Reading a nanobody's interface with a Streptomyces barstar family protein

The surface in question runs along the strands of a barstar family protein from Streptomyces and spills onto neighbouring loops and helices. It mixes exposed backbone with hydrophobic and charged side chains, and a nanobody covers it mainly with CDR2 and CDR3.

Target sequence: MHIITAGGGVCLDELLPASGSVYVARLSGQDMPDEIATFQHFYEFLKFPEYFGWNWNAFYDCMRDLRWLSSDYHVLIIESAESILSEDDVAREEFFRTLLRVGQAWSYTKRPEGVTLSKLSVVLSCGTESASSLARWLGELQNPRKC

Starting nanobody: QVQLQESGGGLVQAGGSLTLSCAVSGLTFSNYAMGWFRQAPGKEREFVAAINREGDITYYTDSVKGRFTISRDNAKNTVFLQMNSLKPEDTAVYYCAAVESTPNQFHFGENHENYWGQGTQVTVSS

Folding the sequences together gives this model.
């Protein structure tokens, strides 16, 4: 998961290999005020199948799959990341924990020696003052014993 | 009628620079992501660079990173490829391509392009 500051362009070079097809979805945290709106936003922009169950387990299952997009690589750019579920701390934590689990699931893909490859990259874009706070908060989620 | 016309190709010495342009007509340019591809003699067409419709997301093949820059001017319906530090290996016919896109979803790469230009030759001599 990558955090960038808003206001500059996004260069995908460091996220992607030299060749292959790429699906890019650009989402906005401002369109994710609650859990249902978040699921609807992902359903639309990542084209989740009609069997999507509208819960966090179903969200995880779809996010670790994505084969219906028919692309070698997937980039998810979420703008205004500081606004994601900003008024529901429980859902916000569940969302980011689920994305971290998704990232781990993709990282277990077997690969040729010397090649580090992820077929899903998540880019969080936010304001300059929010980027450090978000990075620190995500670090706390990955290390819950850190007190 | 949709037309993509490349220009700016030519002969240049290794280490030199060229700017390619692609003028687009017959479509709403601001609804399209744009890309550059190239085909050397006896080789398959390969991806070079892409830019989204807003111009704020770019993507390059490894062999041109740091040397080539894609840009667009939506007011002039034109996409550009600035090619610096040219090598003999960059010799090819360069094609621009257009991919219909939304602000929120787009594909780059083989088999997604709606329209193609006719190509412009770039020759880099040693």
């Amino acid at each position: 998961m990558h955090i960038i500051t808003a206001g500059g362009g996004v260069c995908l070079d460091e996220l992607l290999p030299a060749s292959g097809s790429v699906y890019v979805a650009r989402l906005s945290g401002q369109d994710m005020p609650d859990e249902i709106a978040t699921f609807q936003h992902f359903y639309e922009f990542l084209k989740f199948p009609e069997y999507f169950g509208w819960n966090w387990n179903a969200f995880y299952d779809c996010m670790r799959d994505l084969r219906w997009l028919s692309s070698d690589y997937h980039v998810l750019i979420i703008e205004s990341a500081e606004s994601i579920l900003s008024e529901d701390d429980v859902a916000r934590e569940e969302f980011f924990r689920t994305l971290l689990r998704v990232g781990q699931a993709w990282s277990y893909t077997k690969r040729p020696e010397g090649v580090t490859l992820s077929k899903l990259s998540v880019v969080l874009s936010c304001g300059t003052e929010s980027a450090s706070s978000l990075a620190r908060w995500l670090g706390e989620l990955q290390n819950p014993r850190k007190c | 009628q949709v037309q993509l016309q490349e220009s700016g190709g030519g002969l240049v010495q290794a280490g030199g620079s060229l700017t390619l342009s692609c003028a687009v007509s017959g479509l709403t340019f601001s609804n399209y992501a744009m890309g550059w591809f190239r085909q050397a003699p006896g080789k398959e067409r390969e991806f070079v660079a892409a830019i989204n419709r807003e111009g704020d997301i770019t993507y390059y093949t490894d062999s041109v990173k740091g040397r080539f820059t894609i840009s667009r001017d939506n007011a002039k319906n034109t996409v550009f490829l600035q090619m610096n530090s040219l090598k003999p290996e960059d010799t090819a016919v360069y094609y621009c391509a257009a991919v219909e896109s939304t602000p929120n979803q787009f594909h780059f790469g083989e088999n997604h392009e709606n329209y193609w230009g006719q190509g412009t030759q770039v020759t880099v001599s040693s």

All structures here are computed, and each change in binding reflects how a prediction rates the modelled interface, with nothing measured. Residues are numbered sequentially along each chain, without an antibody numbering scheme. Each variant is made from and compared with the template, meaning the best design so far. Mutations are always in the binder.

What verdict would you give N52L with Y59H? In CDR2, N52 grazes the target's R26, while Y59 lies against its L12, L16 and V22. Very unfavourable: predicted binding falls sharply, and no reliable pose emerges. The smaller, more polar histidine may suit that hydrophobic patch poorly, though the leucine could also be responsible.

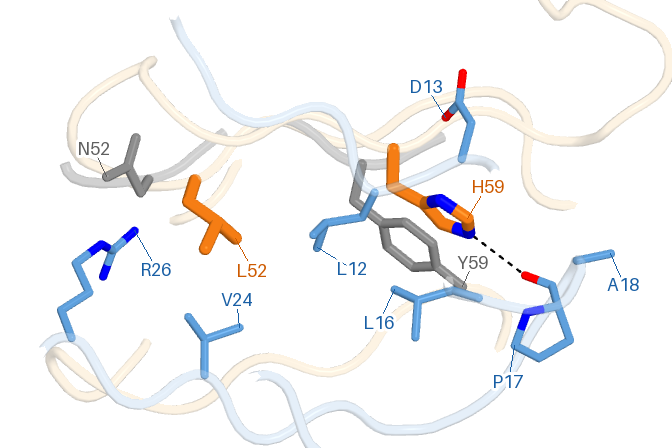
Y59H and N52L near target L12, L16 and R26, with old side chains in gray, new ones in orange and target residues in blue. Throughout, dashed lines are the polar contacts of just the one model drawn; the text follows the consensus of the predictions, so the two can differ.

What do D56V, I57T and Q105I do to affinity? In CDR2, D56 pairs its backbone with target V10 and forms a salt bridge with R26, while I57 touches L12, R26 and I77. In CDR3, Q105 hydrogen bonds to target Y23 and rests on Y23 and F45. They lower predicted affinity greatly, leaving the placement uncertain. Valine cannot form the salt bridge and threonine offers less hydrophobic surface, but the effects cannot be separated.

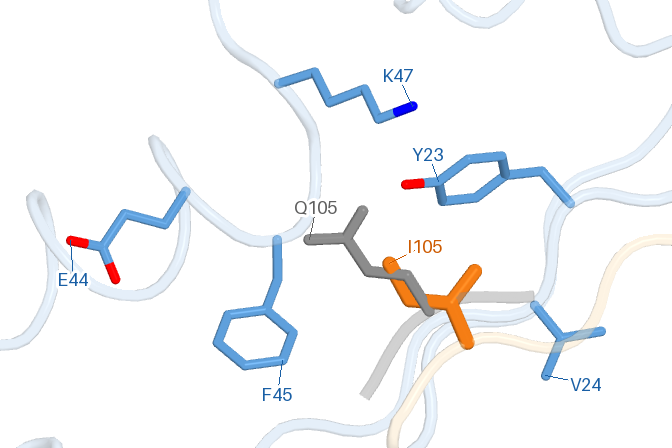
Q105I beside target Y23 and F45.

How would you characterise the impact of T58V, P103R and Q105V on the bound state? T58 in CDR2 pairs its backbone with target V10 and L12, P103 in CDR3 brushes R26, and Q105 sits on Y23 and F45. The modelled bound state is stabilised, and this variant becomes the template.

V58 keeps the backbone pairing, and V105 keeps the aromatic packing without the hydrogen bond. R103 forms a salt bridge with target E79 and lies against R26 despite their like charges. Binder H107 gains contact with target S71, while binder Y60 leaves C11. The new charge pair and a compact hydrophobic group on the rings plausibly help, but credit belongs to the set.

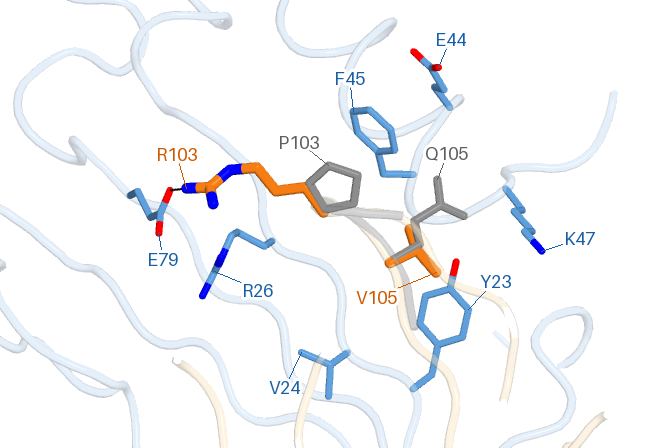
Q105V and P103R with target Y23, F45, R26 and E79.

Is D56E with F106Y an upgrade? D56 holds target V10 and R26, while F106 in CDR3 pairs its backbone with V24 and packs against it. No, it is a large predicted downgrade, with no dependable pose. Both changes are conservative, yet a longer acid might misalign the salt bridge, and an added hydroxyl might fit badly beside V24.

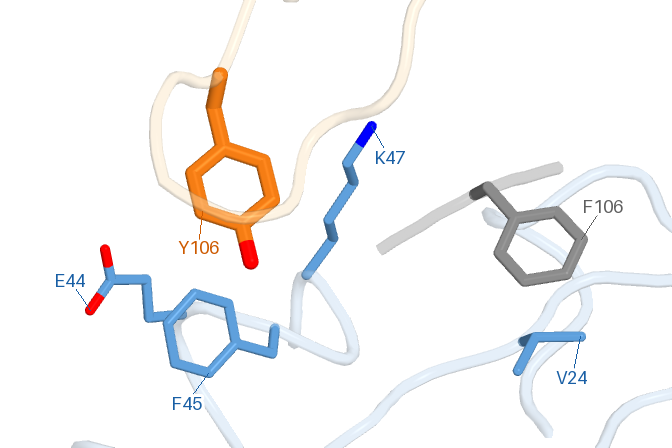
F106Y near target V24 and F45, with the variant laid onto the template's pose.

Does the variant with R103Q and G109L show enhanced affinity over the template? R103 contacts target E79 and R26, and G109 in CDR3 only skims S21. No, predicted affinity is much diminished, and the binder finds no convincing position. Glutamine gives up the charge that pairs with E79, while leucine may crowd the loop or restrict its shape.

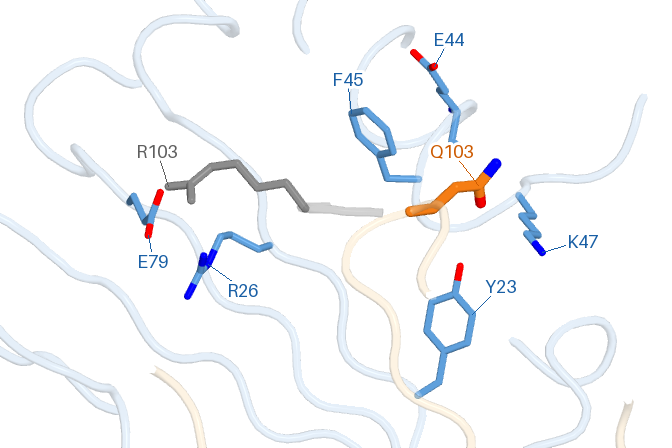
R103Q near target R26 and E79, with the variant laid onto the template's pose.

What is your verdict on E110P, at a CDR3 position that has no lasting contact with the target? Favourable: predicted binding goes up, and the proline joins the template. P110 settles against target G20. Its ring probably supplies a small packing surface and stiffens the loop, and removing the charge may also help.

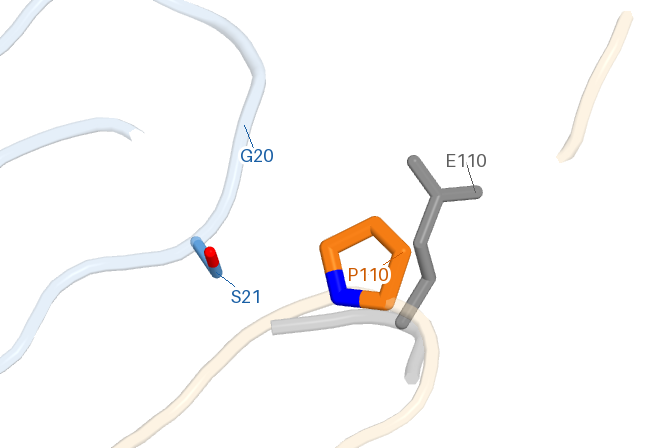
E110P beside target G20 and S21.

What happens to affinity with R103Q, N104G and H112N, all in CDR3? R103 bridges to target E79, N104 hydrogen bonds to the backbone of R26 and touches F45, and H112 bonds to the backbone of S70. Predicted affinity drops steeply. Q103 moves onto F45 without the salt bridge, G104 retains only its backbone pairing with R26, and N112 merely brushes S21. Binder V105 gains contact with target A25, but that apparently cannot offset the lost polar interactions.

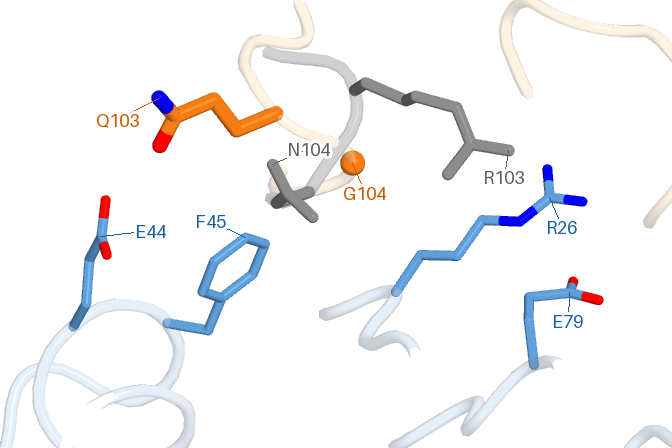
N104G and R103Q with target R26, F45 and E79.

How does N104G alone affect the bound state? The asparagine side chain reaches the backbone of target R26 and the ring of F45. The modelled bound state is destabilised, though less than with all three mutations. G104 keeps its backbone pairing but loses the side-chain contacts, and the unchanged R103 lets go of R26 and E79. This suggests that N104 also holds its neighbour in position.

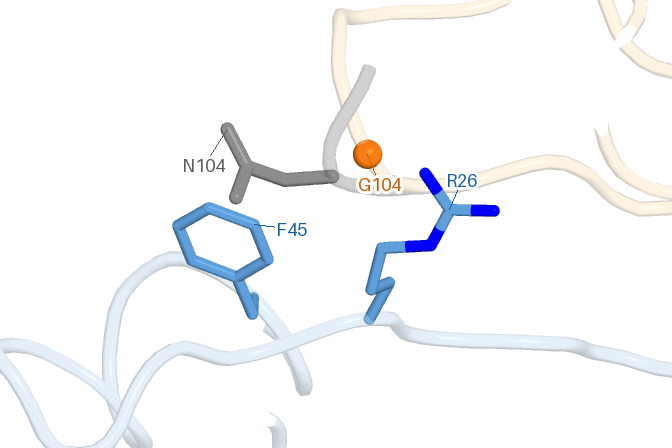
N104G beside target R26 and F45.

Is E54Y with R103E an upgrade? In this template, E54 in CDR2 makes only glancing contact with target R26, while R103 pairs with E79. No, it is a severe predicted downgrade, and the pose is unresolved. Glutamate at 103 could attract R26 but would also face the like charge of E79, and the bulky tyrosine may bring its own cost.

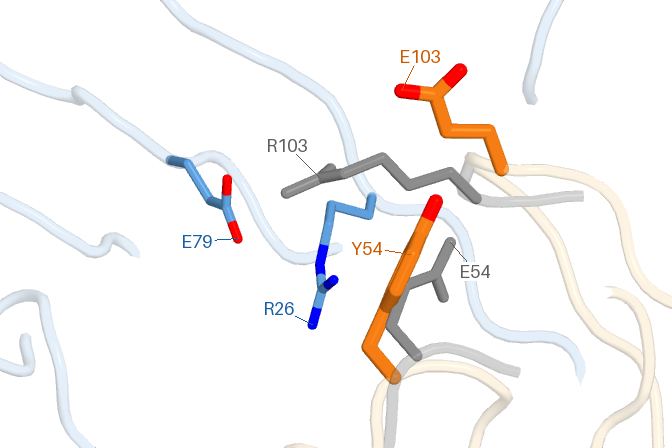
R103E and E54Y near target R26 and E79.

Do Y59K, N104S and F108E together enhance affinity over the template? Y59 covers target L12, L16 and V22, N104 engages R26 and F45, and F108 in CDR3 pairs its backbone with V22. No, computed affinity is greatly diminished, with no trustworthy pose. Charges replacing aromatic rings near a hydrophobic patch are a likely burden, and serine may be too short to stand in for asparagine.

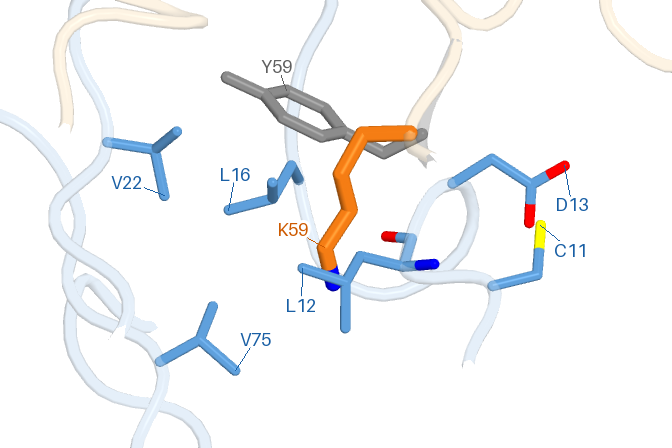
Y59K near target L12, L16 and V22, with the variant laid onto the template's pose.

What verdict would you give V105I, F108L and G109N? V105 rests on target Y23 and F45, F108 pairs with V22, and G109 lightly touches G20 and S21. Strongly unfavourable: predicted binding goes down, and the binder cannot be placed reliably. The first two mutations stay hydrophobic, so shape or the loss of glycine's flexibility may matter, but the contacts do not settle it.

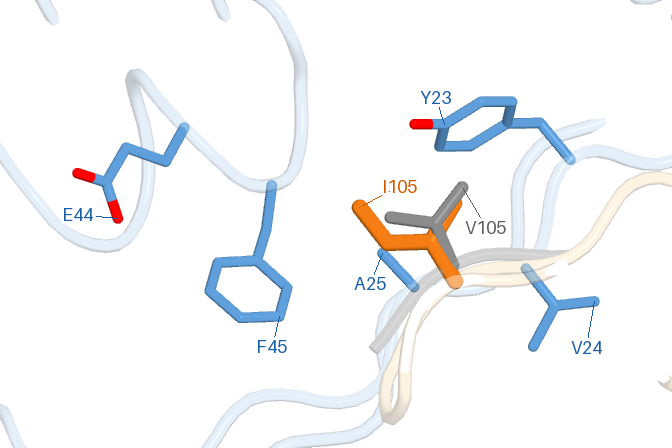
V105I beside target Y23 and F45.

What do R103W and V105L do to affinity? R103 supplies the salt bridge to target E79, and V105 lies on Y23 and F45. They lower predicted affinity substantially, and no clear pose remains. Tryptophan cannot replace the charge pair, and both mutations add bulk that may disturb the backbone pairing on either side of V105.

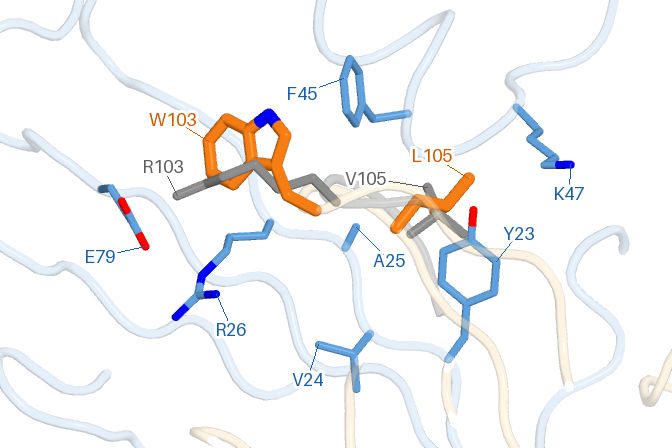
V105L and R103W with target Y23, F45, R26 and E79.

How would you characterise the impact of F108D? The phenylalanine's steady contact is a backbone hydrogen bond to target V22. The modelled bound state is heavily destabilised, and the pose becomes uncertain. Aspartate could in principle make the same bond, so the side chain appears to matter too. A short, charged group may fit poorly here or fail to support the loop's strand-like shape.

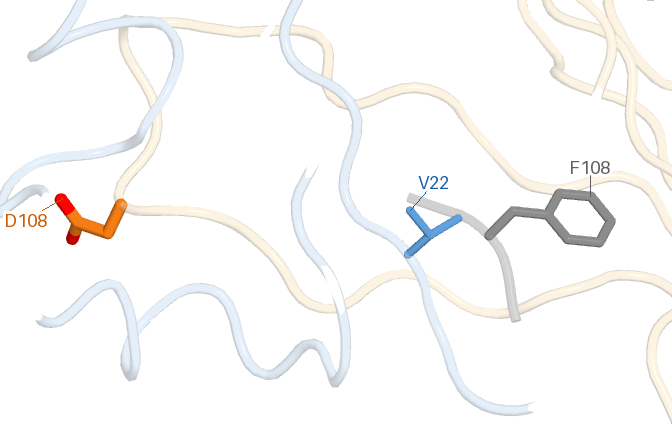
F108D beside target V22, with the variant laid onto the template's pose.

Is D56G an upgrade? D56 has its backbone bond to target V10 and its salt bridge to R26. No, it is a large predicted downgrade. G56 makes no persistent target contact, and binder I57 slips off R26. Since even the backbone bond disappears, the aspartate probably anchors this part of CDR2, and glycine's flexibility may add to the loss.

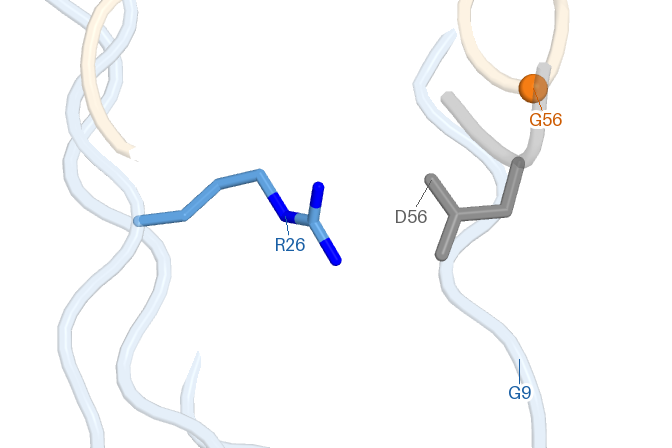
D56G near target G9 and R26.

Does R103K with P110G show enhanced affinity over the template? R103 contacts target R26 and E79, while P110 sits against G20. No, predicted affinity is diminished. K103 only grazes R26 and makes no salt bridge, and G110 just skims S21. Positive charge alone may not replace arginine's reach and flat head group, but losing the proline could also explain the decline.

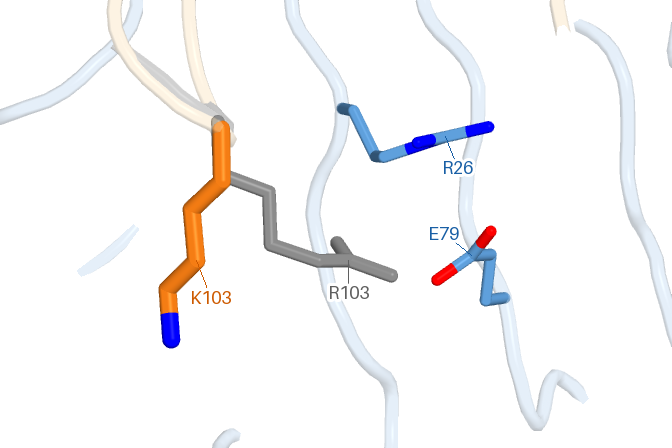
R103K with target R26 and E79.

What is your verdict on I57W with V58M? In this template, I57 touches target L12 and R26, while V58 pairs its backbone with V10 and L12 and contacts C11. Very unfavourable: predicted binding falls a long way. W57 spreads over V10, V24, R26 and I77, but M58 loses the backbone pairing. Binder Y59 also leaves target V22, and binder K65 loses its hydrogen bond to D13. The larger side chains seem to prise CDR2 away from the target's backbone.

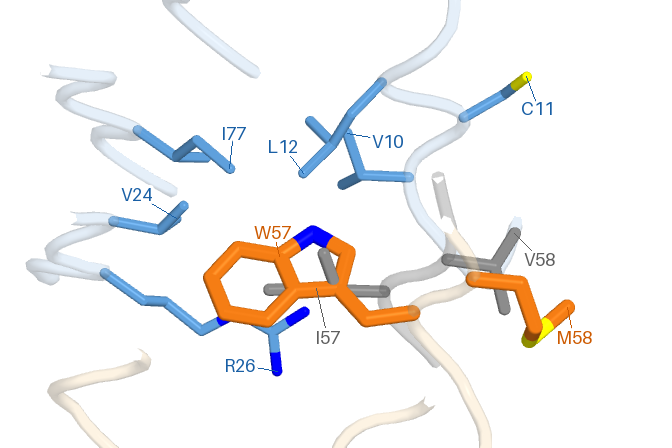
I57W and V58M among target V10, C11, L12, V24, R26 and I77.

What do Y59I and F108I do to affinity? Y59 lies against target L12, L16 and V22, and F108 pairs its backbone with V22. They raise predicted affinity, and both enter the template. I59 touches only L12, while I108 keeps the backbone bond. Framework residues E46 and D62 gain contact with target A18 and L15, although other contacts fade, including binder I57 with L12. Isoleucine favours strand geometry, and the smaller side chains may let the binder settle differently, but neither mutation is tested alone.

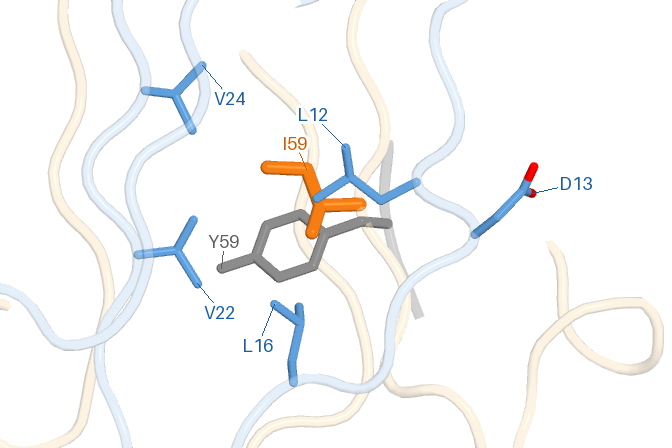
Y59I near target L12, L16 and V22.

This variant is the best design overall. It carries T58V, Y59I, P103R, Q105V, F108I and E110P, and its predicted interface is confidently placed and rates far above the starting one.

Final nanobody: QVQLQESGGGLVQAGGSLTLSCAVSGLTFSNYAMGWFRQAPGKEREFVAAINREGDIVIYTDSVKGRFTISRDNAKNTVFLQMNSLKPEDTAVYYCAAVESTRNVFHIGPNHENYWGQGTQVTVSS

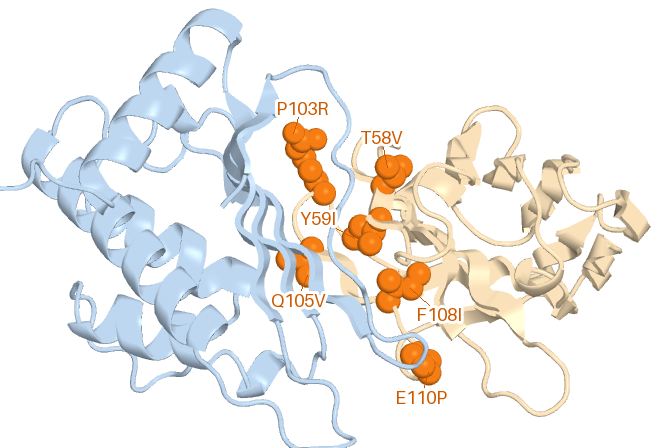
The whole final complex, with the target in pale blue, the binder in pale orange and side chains that differ from the start as orange spheres.

The predictions favour a binder that pairs backbone with backbone: CDR2 positions 56 and 58 with target V10, and CDR3 positions 104, 106 and 108 with target R26, V24 and V22. Around these they favour specific polar side chains, with binder D56 facing target R26, R103 reaching E79, and N104 bonding to the backbone of R26. Binder H107 adds hydrogen bonds to target S21 and S71, and K65 a salt bridge to D13.

The remaining key positions favour hydrophobic side chains, mostly compact ones: isoleucine at 57, 59 and 108, valine at 58 and 105, the original phenylalanine at 106, and proline at 110 against target G20.

The clearest things to avoid, each predicted from a single mutation, are glycine at 56 or 104 and aspartate at 108. Combined mutations also argue, less firmly, against extra bulk at 57, 58 and 105, histidine or lysine at 59, and replacing R103 or G109.